# Refining an antibody Fv against a DUF1090 protein

The target is a DUF1090 domain-containing protein from Betaproteobacteria. Its site is largely helical and mixes charged side chains with hydrophobic ones.

Target sequence: MKRSVWCLSAVLSVMALPAWADNPACQYRAAEIQNQINYARQHGNVHRERGLERALANVQMHCRDADLLRDVQEDIREQEEDIQERLDEIAEKRAEGRQDKVEKLEKKLERDRAKLEQLQDELKELQALGAQ

Starting Fv: VH: EVQLVESGGGLVQPGGSLRLSCAASGFTFSYAYMHWVRQSPGKGLEWVARISTLSGTTRYADSVKGRFTISADTSKNTAYLQMNSLRAEDTAIYYCSRQAIFSGDYLDYWGQGTLVTVSS VL: DIQMTQSPILLSASVGDRVTITCRASQDISKYLAWYQQRTNGSPRLLIYSATSLESGVPSRFSGSRSGTDFTLTISSLQPEDIADYYCQQSLAFPYTFGAGTKVEIK

Predicted structure:
């Protein structure tokens, strides 16, 4: 188990990246959780450390960049569909002369568009990490 | 341990400029949203700006658009707020804070704050 | 902008009391609500995220709940160290906005 010193000289000879290169967004999440584990351990917060260790194990076993991308893209599509349904409802209620309902629906549309914007930001960040 | 340390606050006349710094440690700085939030007696807590240190995208409150610029230097683990054309209503304690990318939309770490006073 | 209306402005209670702070959003913000604690001369500290999730390292006497656009922070048994200002914050839409705060003090 004391190979850490002996392995340093071999690292420069091997250009193969670890599994990190295969799921870069998931690897980033794991690294962030590991940092939080180190902080909790350093401060003796055993309950937090244990919870974070379970979260890390879950990410290591189950996280895949393709799933992260698919989930966000699916959420974007669902949100776009909800926006279209809202626009259709607004048009219907406007044609009925129901301005009170139009005003309520327009507030919901504003919320729906804000959610879409957040999802688009998330997709942009996943792509910047190299997720495929 | 995550630490955020603001600096660069001070007394400035209206129309003046200041540059705030937020030195970060204890997390991967190149994969974060960094925020500036200010607090004043009259307006309470007010979100000012956000930058993604990963994608470089920025967002600003309307009250500061065109006057303030948020930036980050990942080689120095430091976020900045360049404040130009300062007004009395910009007087506040300025906090930097972190939001983890992909973990949610809340501000999980805050610095100690730096006081900006704009007075004629 | 989404307005966050917080009440009460001032809350006086005894050690051991159950205290409740409420925050109402001006529109549906789903679960995009956080609670922060700020002690005198301190900076904000995250307590609750996503309306109901307890931040790691925060005592279990703190909890959050949601009913529609009404959000509640509860301290099940008030402790002396809980003397602070408490703020809610929505993060659904930019600009992120905060409640005006609730000062909690001991009688």

Residues of the antibody's heavy and light chains are marked HC and LC, and unmarked residues belong to the target. Numbering is sequential along each chain. All structures, and all judgments of whether a mutation strengthens, weakens or maintains binding, come from computation rather than measurement.

At the start, HC Phe102 rests among Tyr28, Glu122, Glu125, Leu126 and Leu129. HC Tyr33, HC Ser52 and HC Ser55 hydrogen-bond to Glu125, while HC Arg50 and HC Arg59 form salt bridges with Asp121. The light chain meets Arg111 and Gln118.

## Round 1: HC M34F

HC M34F is favored by the calculation and becomes the running best. Neither side chain makes steady contact with the target, but the pose shifts: HC Thr28 gains a backbone hydrogen bond with Asn35, and HC Phe29 meets Tyr28 and Ala31. The larger ring probably acts indirectly, by repositioning CDR-H1.

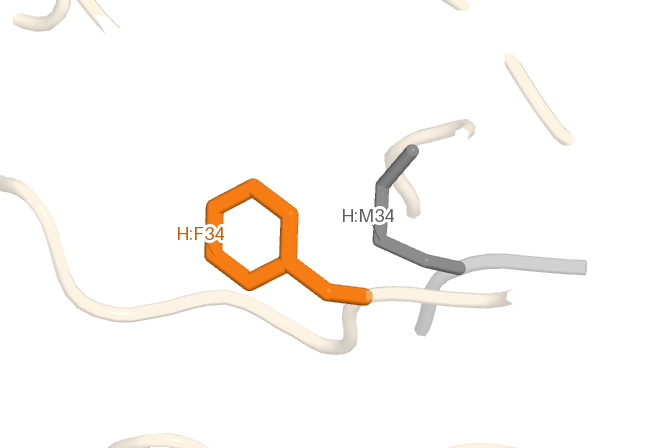
HC M34F is shown with the old side chain gray and the new one orange; target residues, blue in the close-ups, are too distant to appear here. These views use one predicted model apiece and draw its polar contacts as dashes; the discussion ignores those that don't recur across predictions.

## Round 2: HC T28I, S55V and D108F

Together, HC T28I, S55V and D108F come out ahead in the prediction and are carried forward. HC Ile28 keeps the backbone bond with Asn35 and adds packing against Ala31 and Gln34. HC Val55 trades hydrogen bonding for contact with Lys124 and Glu125. HC Phe108 reaches Tyr39 and Arg48, whereas the aspartate had no steady partner.

The pose shifts, bringing HC Val2 against Asn38, Tyr39 and Gln42, although HC Tyr33 loses its hydrogen bond to Glu125. Broader nonpolar contact plausibly helps, but no single mutation can be credited.

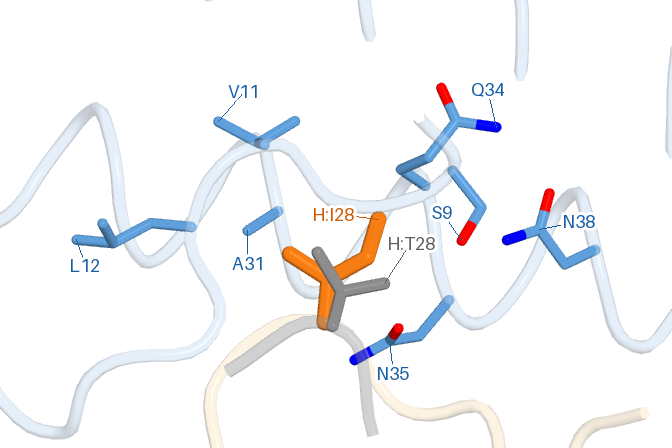
HC T28I is shown near Ala31, Gln34, Asn35 and Asn38.

## Round 3: HC S52D and R98A, LC S56P

The calculation strongly disfavors HC S52D and R98A with LC S56P. No reliable pose emerges, leaving only the old contacts as clues. Aspartate may repel Glu125, to which HC Ser52 was bonded. Alanine cannot replace the salt bridge from HC Arg98 to Glu32, and proline lacks the hydrogen-bond donors of LC Ser56, a partner of Arg48.

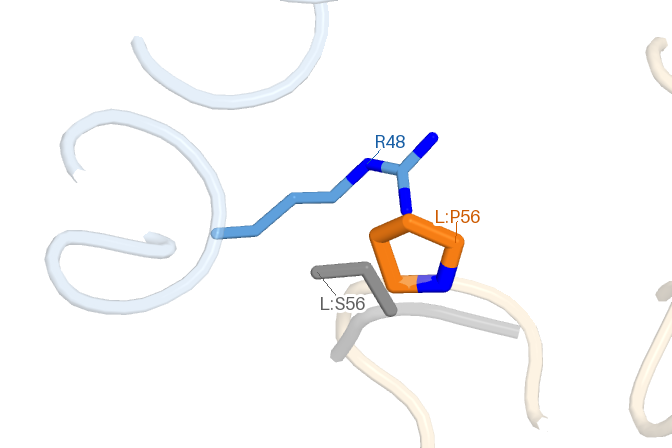
LC S56P is shown beside Arg48, with the variant laid onto the earlier pose.

## Round 4: HC F102Y, LC L92F

HC F102Y with LC L92F comes out far behind in the prediction. HC Phe102 nestles among Ala25, Tyr28, Arg29, Leu68, Leu126 and Leu129; in the shifted pose, tyrosine retains only Leu126 and Leu129. Its hydroxyl may suit this largely nonpolar pocket poorly. However, LC Phe92 also loses the backbone bond with Gln118, so either mutation could be responsible.

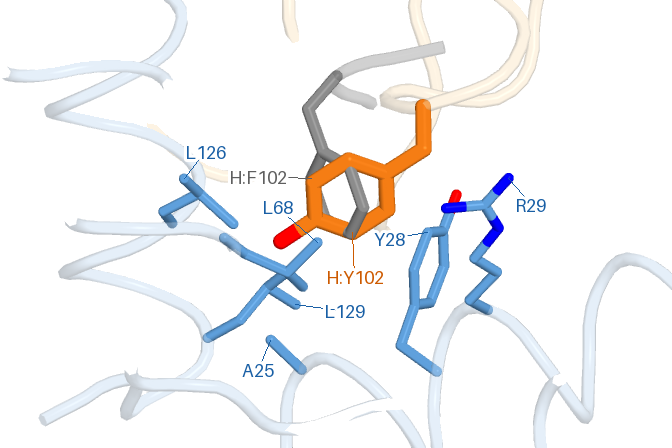
HC F102Y is shown with Tyr28, Leu68, Leu126 and Leu129.

## Round 5: HC T57V, LC Y96R

HC T57V and LC Y96R leave the prediction about level and are not kept. Before and after, HC position 57 only grazes Lys124 and LC position 96 only grazes Gln118. Such marginal contact may explain the tolerance.

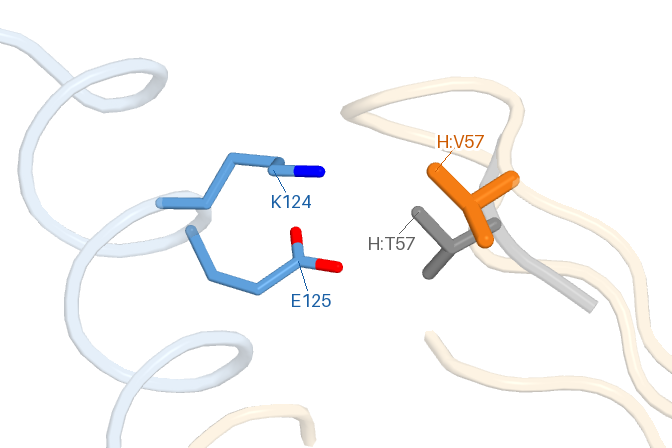
HC T57V is shown near Lys124 and Glu125.

## Round 6: HC Y33R

HC Y33R roughly ties with the running best in the calculation and is set aside. Packing against Glu125 gives way to a salt bridge, with small contact changes elsewhere. The new attraction may merely offset the lost ring contact and the cost of stripping water from the charges.

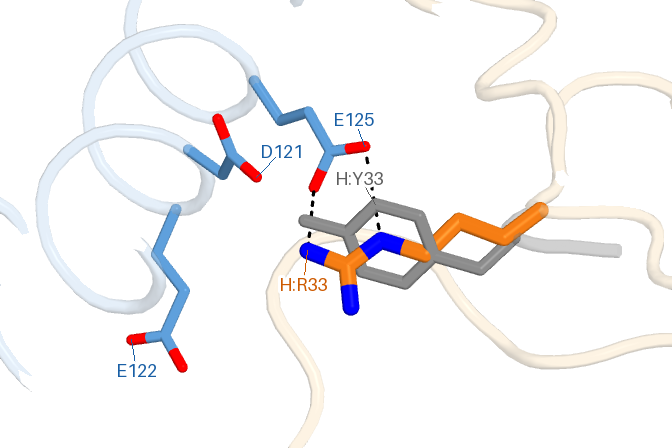
HC Y33R is shown with Asp121, Glu122 and Glu125.

## Round 7: HC F102V, LC S56W

HC F102V paired with LC S56W is heavily disfavored by the calculation. Valine keeps only Arg29 from the pocket that phenylalanine filled, probably because it is too short. LC Trp56 gives up serine's hydrogen bonds with Arg48 and lies against Gly51. The pose also shifts, costing the HC amino terminus contacts with Asn38 and Gln42.

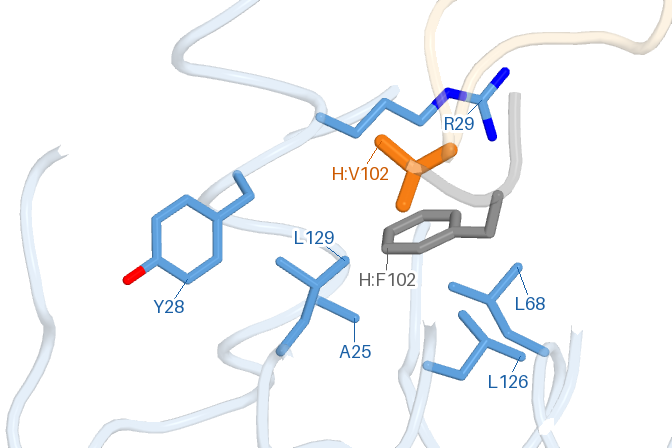
HC F102V is shown with Tyr28, Arg29, Leu126 and Leu129.

## Round 8: HC I28T and F29Y, LC A93M

With HC I28T and F29Y plus LC A93M, the prediction is essentially unchanged, so the running best stands. HC Thr28 exchanges Gln34 packing for further hydrogen bonding with Asn35. HC Tyr29 adds Leu17, and LC Met93 leans on Glu110 and Ala114, where alanine made little contact. Losses elsewhere, at Arg29 and Lys115, may cancel these gains.

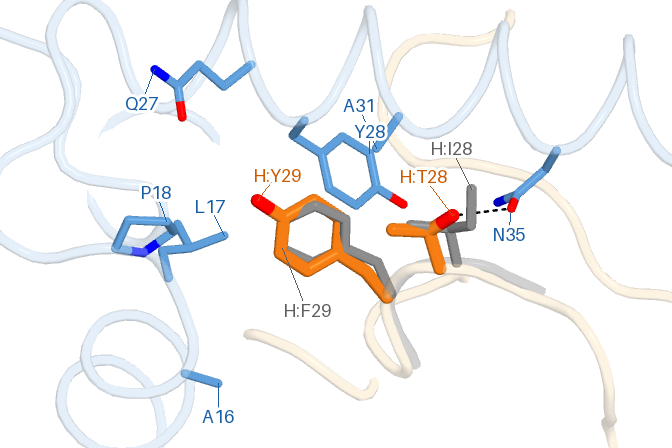
HC I28T and F29Y are shown near Leu17, Tyr28, Ala31 and Asn35.

## Round 9: HC R50L and R98K, LC S56R

HC R50L and R98K with LC S56R fall far behind in the prediction. The variant cannot be placed with confidence, so explanations are tentative. Leucine cannot reproduce the salt bridge from HC Arg50 to Asp121, and lysine may pair less well with Glu32. LC Arg56 could repel Arg48, formerly serine's partner.

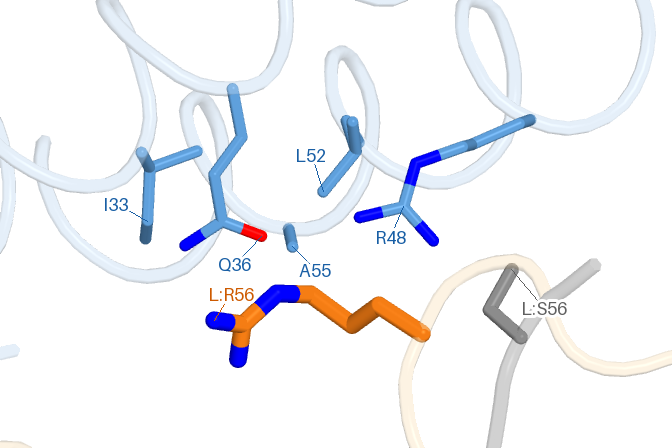
LC S56R is shown with Gln36, Arg48 and Leu52.

## Round 10: HC Y33V, L54I and A100F

The combination of HC Y33V, L54I and A100F is strongly disfavored by the calculation. HC Val33 scarcely reaches Glu125, and HC Ile54 loses Ala128 and Leu129. HC Phe100 adds Arg29 and Ile33 to alanine's contact with Glu32, but the pose shifts and HC Val2 leaves Asn38 and Tyr39. Redistributing bulk across these loops may spoil their joint fit.

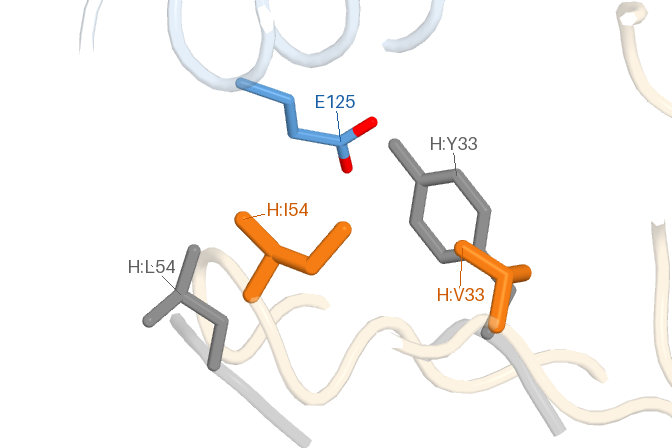
HC L54I and Y33V are shown near Glu125, with the old binder laid onto the new pose.

## Round 11: HC A100P and I101V

The calculation favors HC A100P with I101V, and both join the running best. HC Pro100 still touches Glu32, while HC Val101 preserves isoleucine's packing against Tyr28 and Glu125 and its backbone bond with Tyr28. The contacts do not explain the gain, though proline might stiffen CDR-H3 in a useful shape.

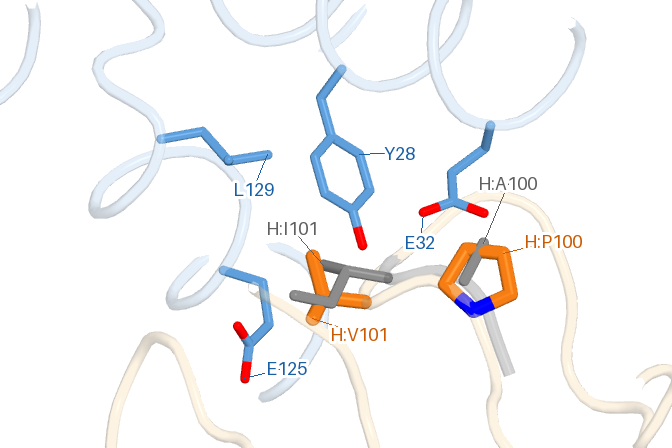
HC I101V and A100P are shown with Tyr28, Glu32, Glu125 and Leu129.

## Round 12: HC Y31F, R59G and F102M

HC Y31F, R59G and F102M come out far behind in the prediction. HC Phe31 retains the backbone bond with Tyr28, but HC Gly59 forfeits the salt bridge with Asp121. In the shifted pose, HC Met102 keeps Tyr28, Leu126 and Leu129 while losing Ala25, Arg29, Leu68 and Glu122. Lost charge pairing and an underfilled pocket could both contribute.

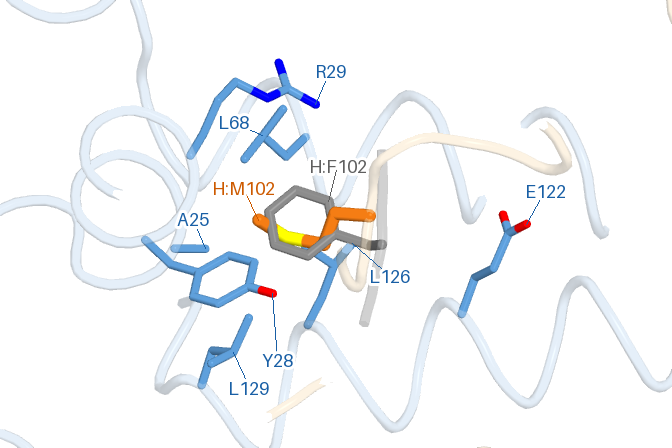
HC F102M is shown with Tyr28, Leu68, Leu126 and Leu129.

## Round 13: HC F27N and S103W

HC F27N with S103W is sharply disfavored by the calculation. HC Asn27 hydrogen-bonds to Asn35, against which the ring had rested. HC Trp103 replaces serine's bond to Arg29 with packing against Glu32 and Ile33. The pose moves, perhaps to accommodate tryptophan, and HC Val2 and HC Ile28 both lose contacts.

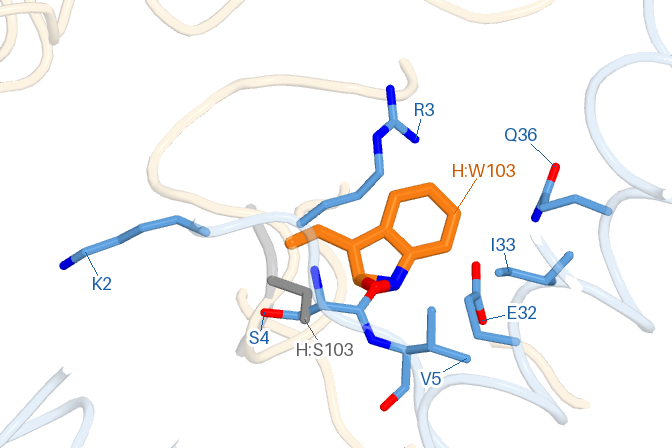
HC S103W is shown near Glu32, Ile33 and Gln36.

## Round 14: LC S91P

On its own, LC S91P puts the design far behind in the prediction. LC Ser91 makes a backbone hydrogen bond with Gln118, whereas the variant yields no dependable pose. Proline restricts backbone geometry and may distort CDR-L3 enough to disrupt that bond.

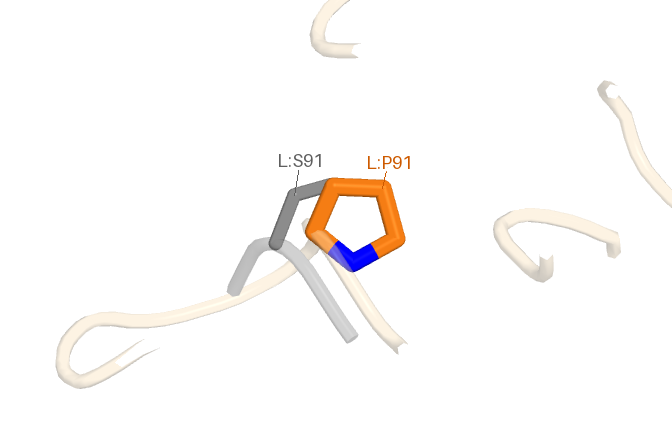
LC S91P is shown with no target residue close enough to draw.

## Round 15: HC F29S and L54S, LC A93S

HC F29S and L54S with LC A93S come out ahead in the prediction and are adopted. HC Ser29 keeps Tyr28 but releases Ala31. HC Ser54 swaps leucine's packing against Glu125, Ala128 and Leu129 for a hydrogen bond to Glu125, and LC Ser93 remains peripheral.

Elsewhere, HC Val101 gains Leu129 and LC Tyr32 gains Gln118, while HC Phe108 loses Arg48. A hydroxyl plausibly suits the Glu125 carboxylate, but its effect is not isolated.

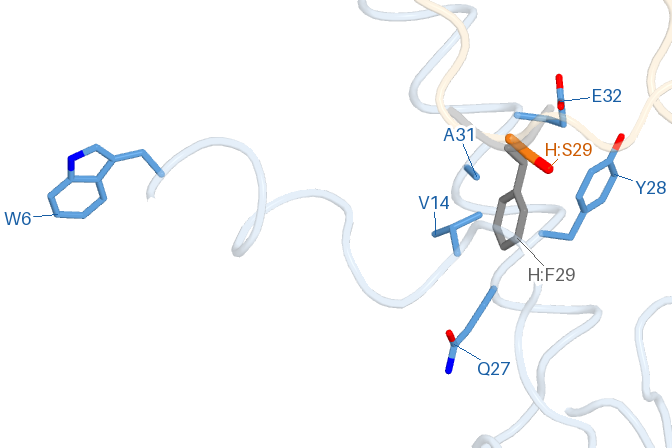
HC F29S is shown near Gln27, Tyr28, Ala31 and Glu32.

## Round 16: HC D105S and F108L

The calculation strongly disfavors HC D105S with F108L. HC Ser105 hydrogen-bonds to Gln118, which aspartate only brushed. HC Leu108 keeps Gln36 but loses Tyr39, and the HC amino terminus loses packing against Asn38 and Gln42. The aromatic ring may support this edge of the interface, although the serine could share the blame.

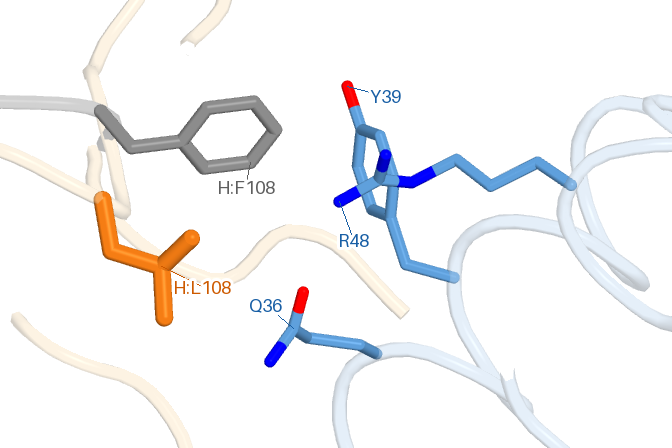
HC F108L is shown with Gln36, Tyr39 and Arg48.

## The final design and what the target wants

The overall best is the design from round 15, far ahead of the start in the prediction. It carries HC T28I, F29S, M34F, L54S, S55V, A100P, I101V and D108F, plus LC A93S.

Final Fv: VH: EVQLVESGGGLVQPGGSLRLSCAASGFISSYAYFHWVRQSPGKGLEWVARISTSVGTTRYADSVKGRFTISADTSKNTAYLQMNSLRAEDTAIYYCSRQPVFSGDYLFYWGQGTLVTVSS VL: DIQMTQSPILLSASVGDRVTITCRASQDISKYLAWYQQRTNGSPRLLIYSATSLESGVPSRFSGSRSGTDFTLTISSLQPEDIADYYCQQSLSFPYTFGAGTKVEIK

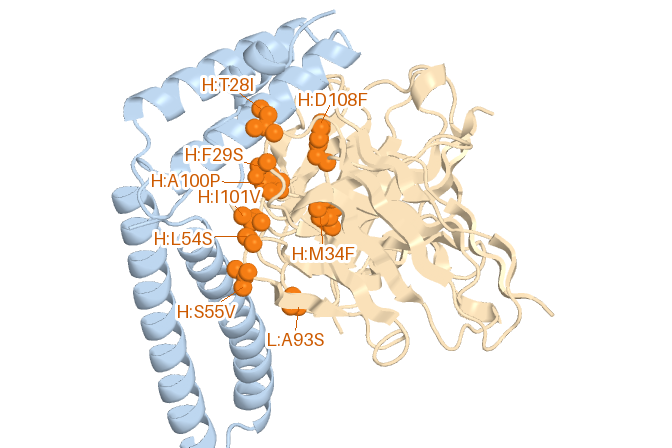
The final complex is shown with the target pale blue, the binder pale orange and side chains that differ from the start as orange spheres.

The predictions favor designs with phenylalanine at HC 102, in the pocket lined by Tyr28, Leu68, Leu126 and Leu129, and at HC 108, against Tyr39. Phenylalanine is also favored at HC 34, apparently as indirect support, as is the pair HC Pro100 and HC Val101.

Around this core, the favored designs answer acidic residues with arginine: HC Arg50 and HC Arg59 at Asp121, and HC Arg98 at Glu32. Small hydrogen-bonding residues complete the interface, with HC Ser52 and HC Ser54 at Glu125, HC Ser103 at Arg29 and LC Ser56 at Arg48. LC Ser91 and LC Leu92 engage Gln118 through backbone hydrogen bonds.

The clearest predicted liability is proline at LC 91. Variants that replace HC Phe102 or HC Phe108, remove those arginines, or put bulk at HC 103 or LC 56 are also disfavored, though always alongside other mutations. An added salt bridge or extra packing does not by itself ensure better predicted binding.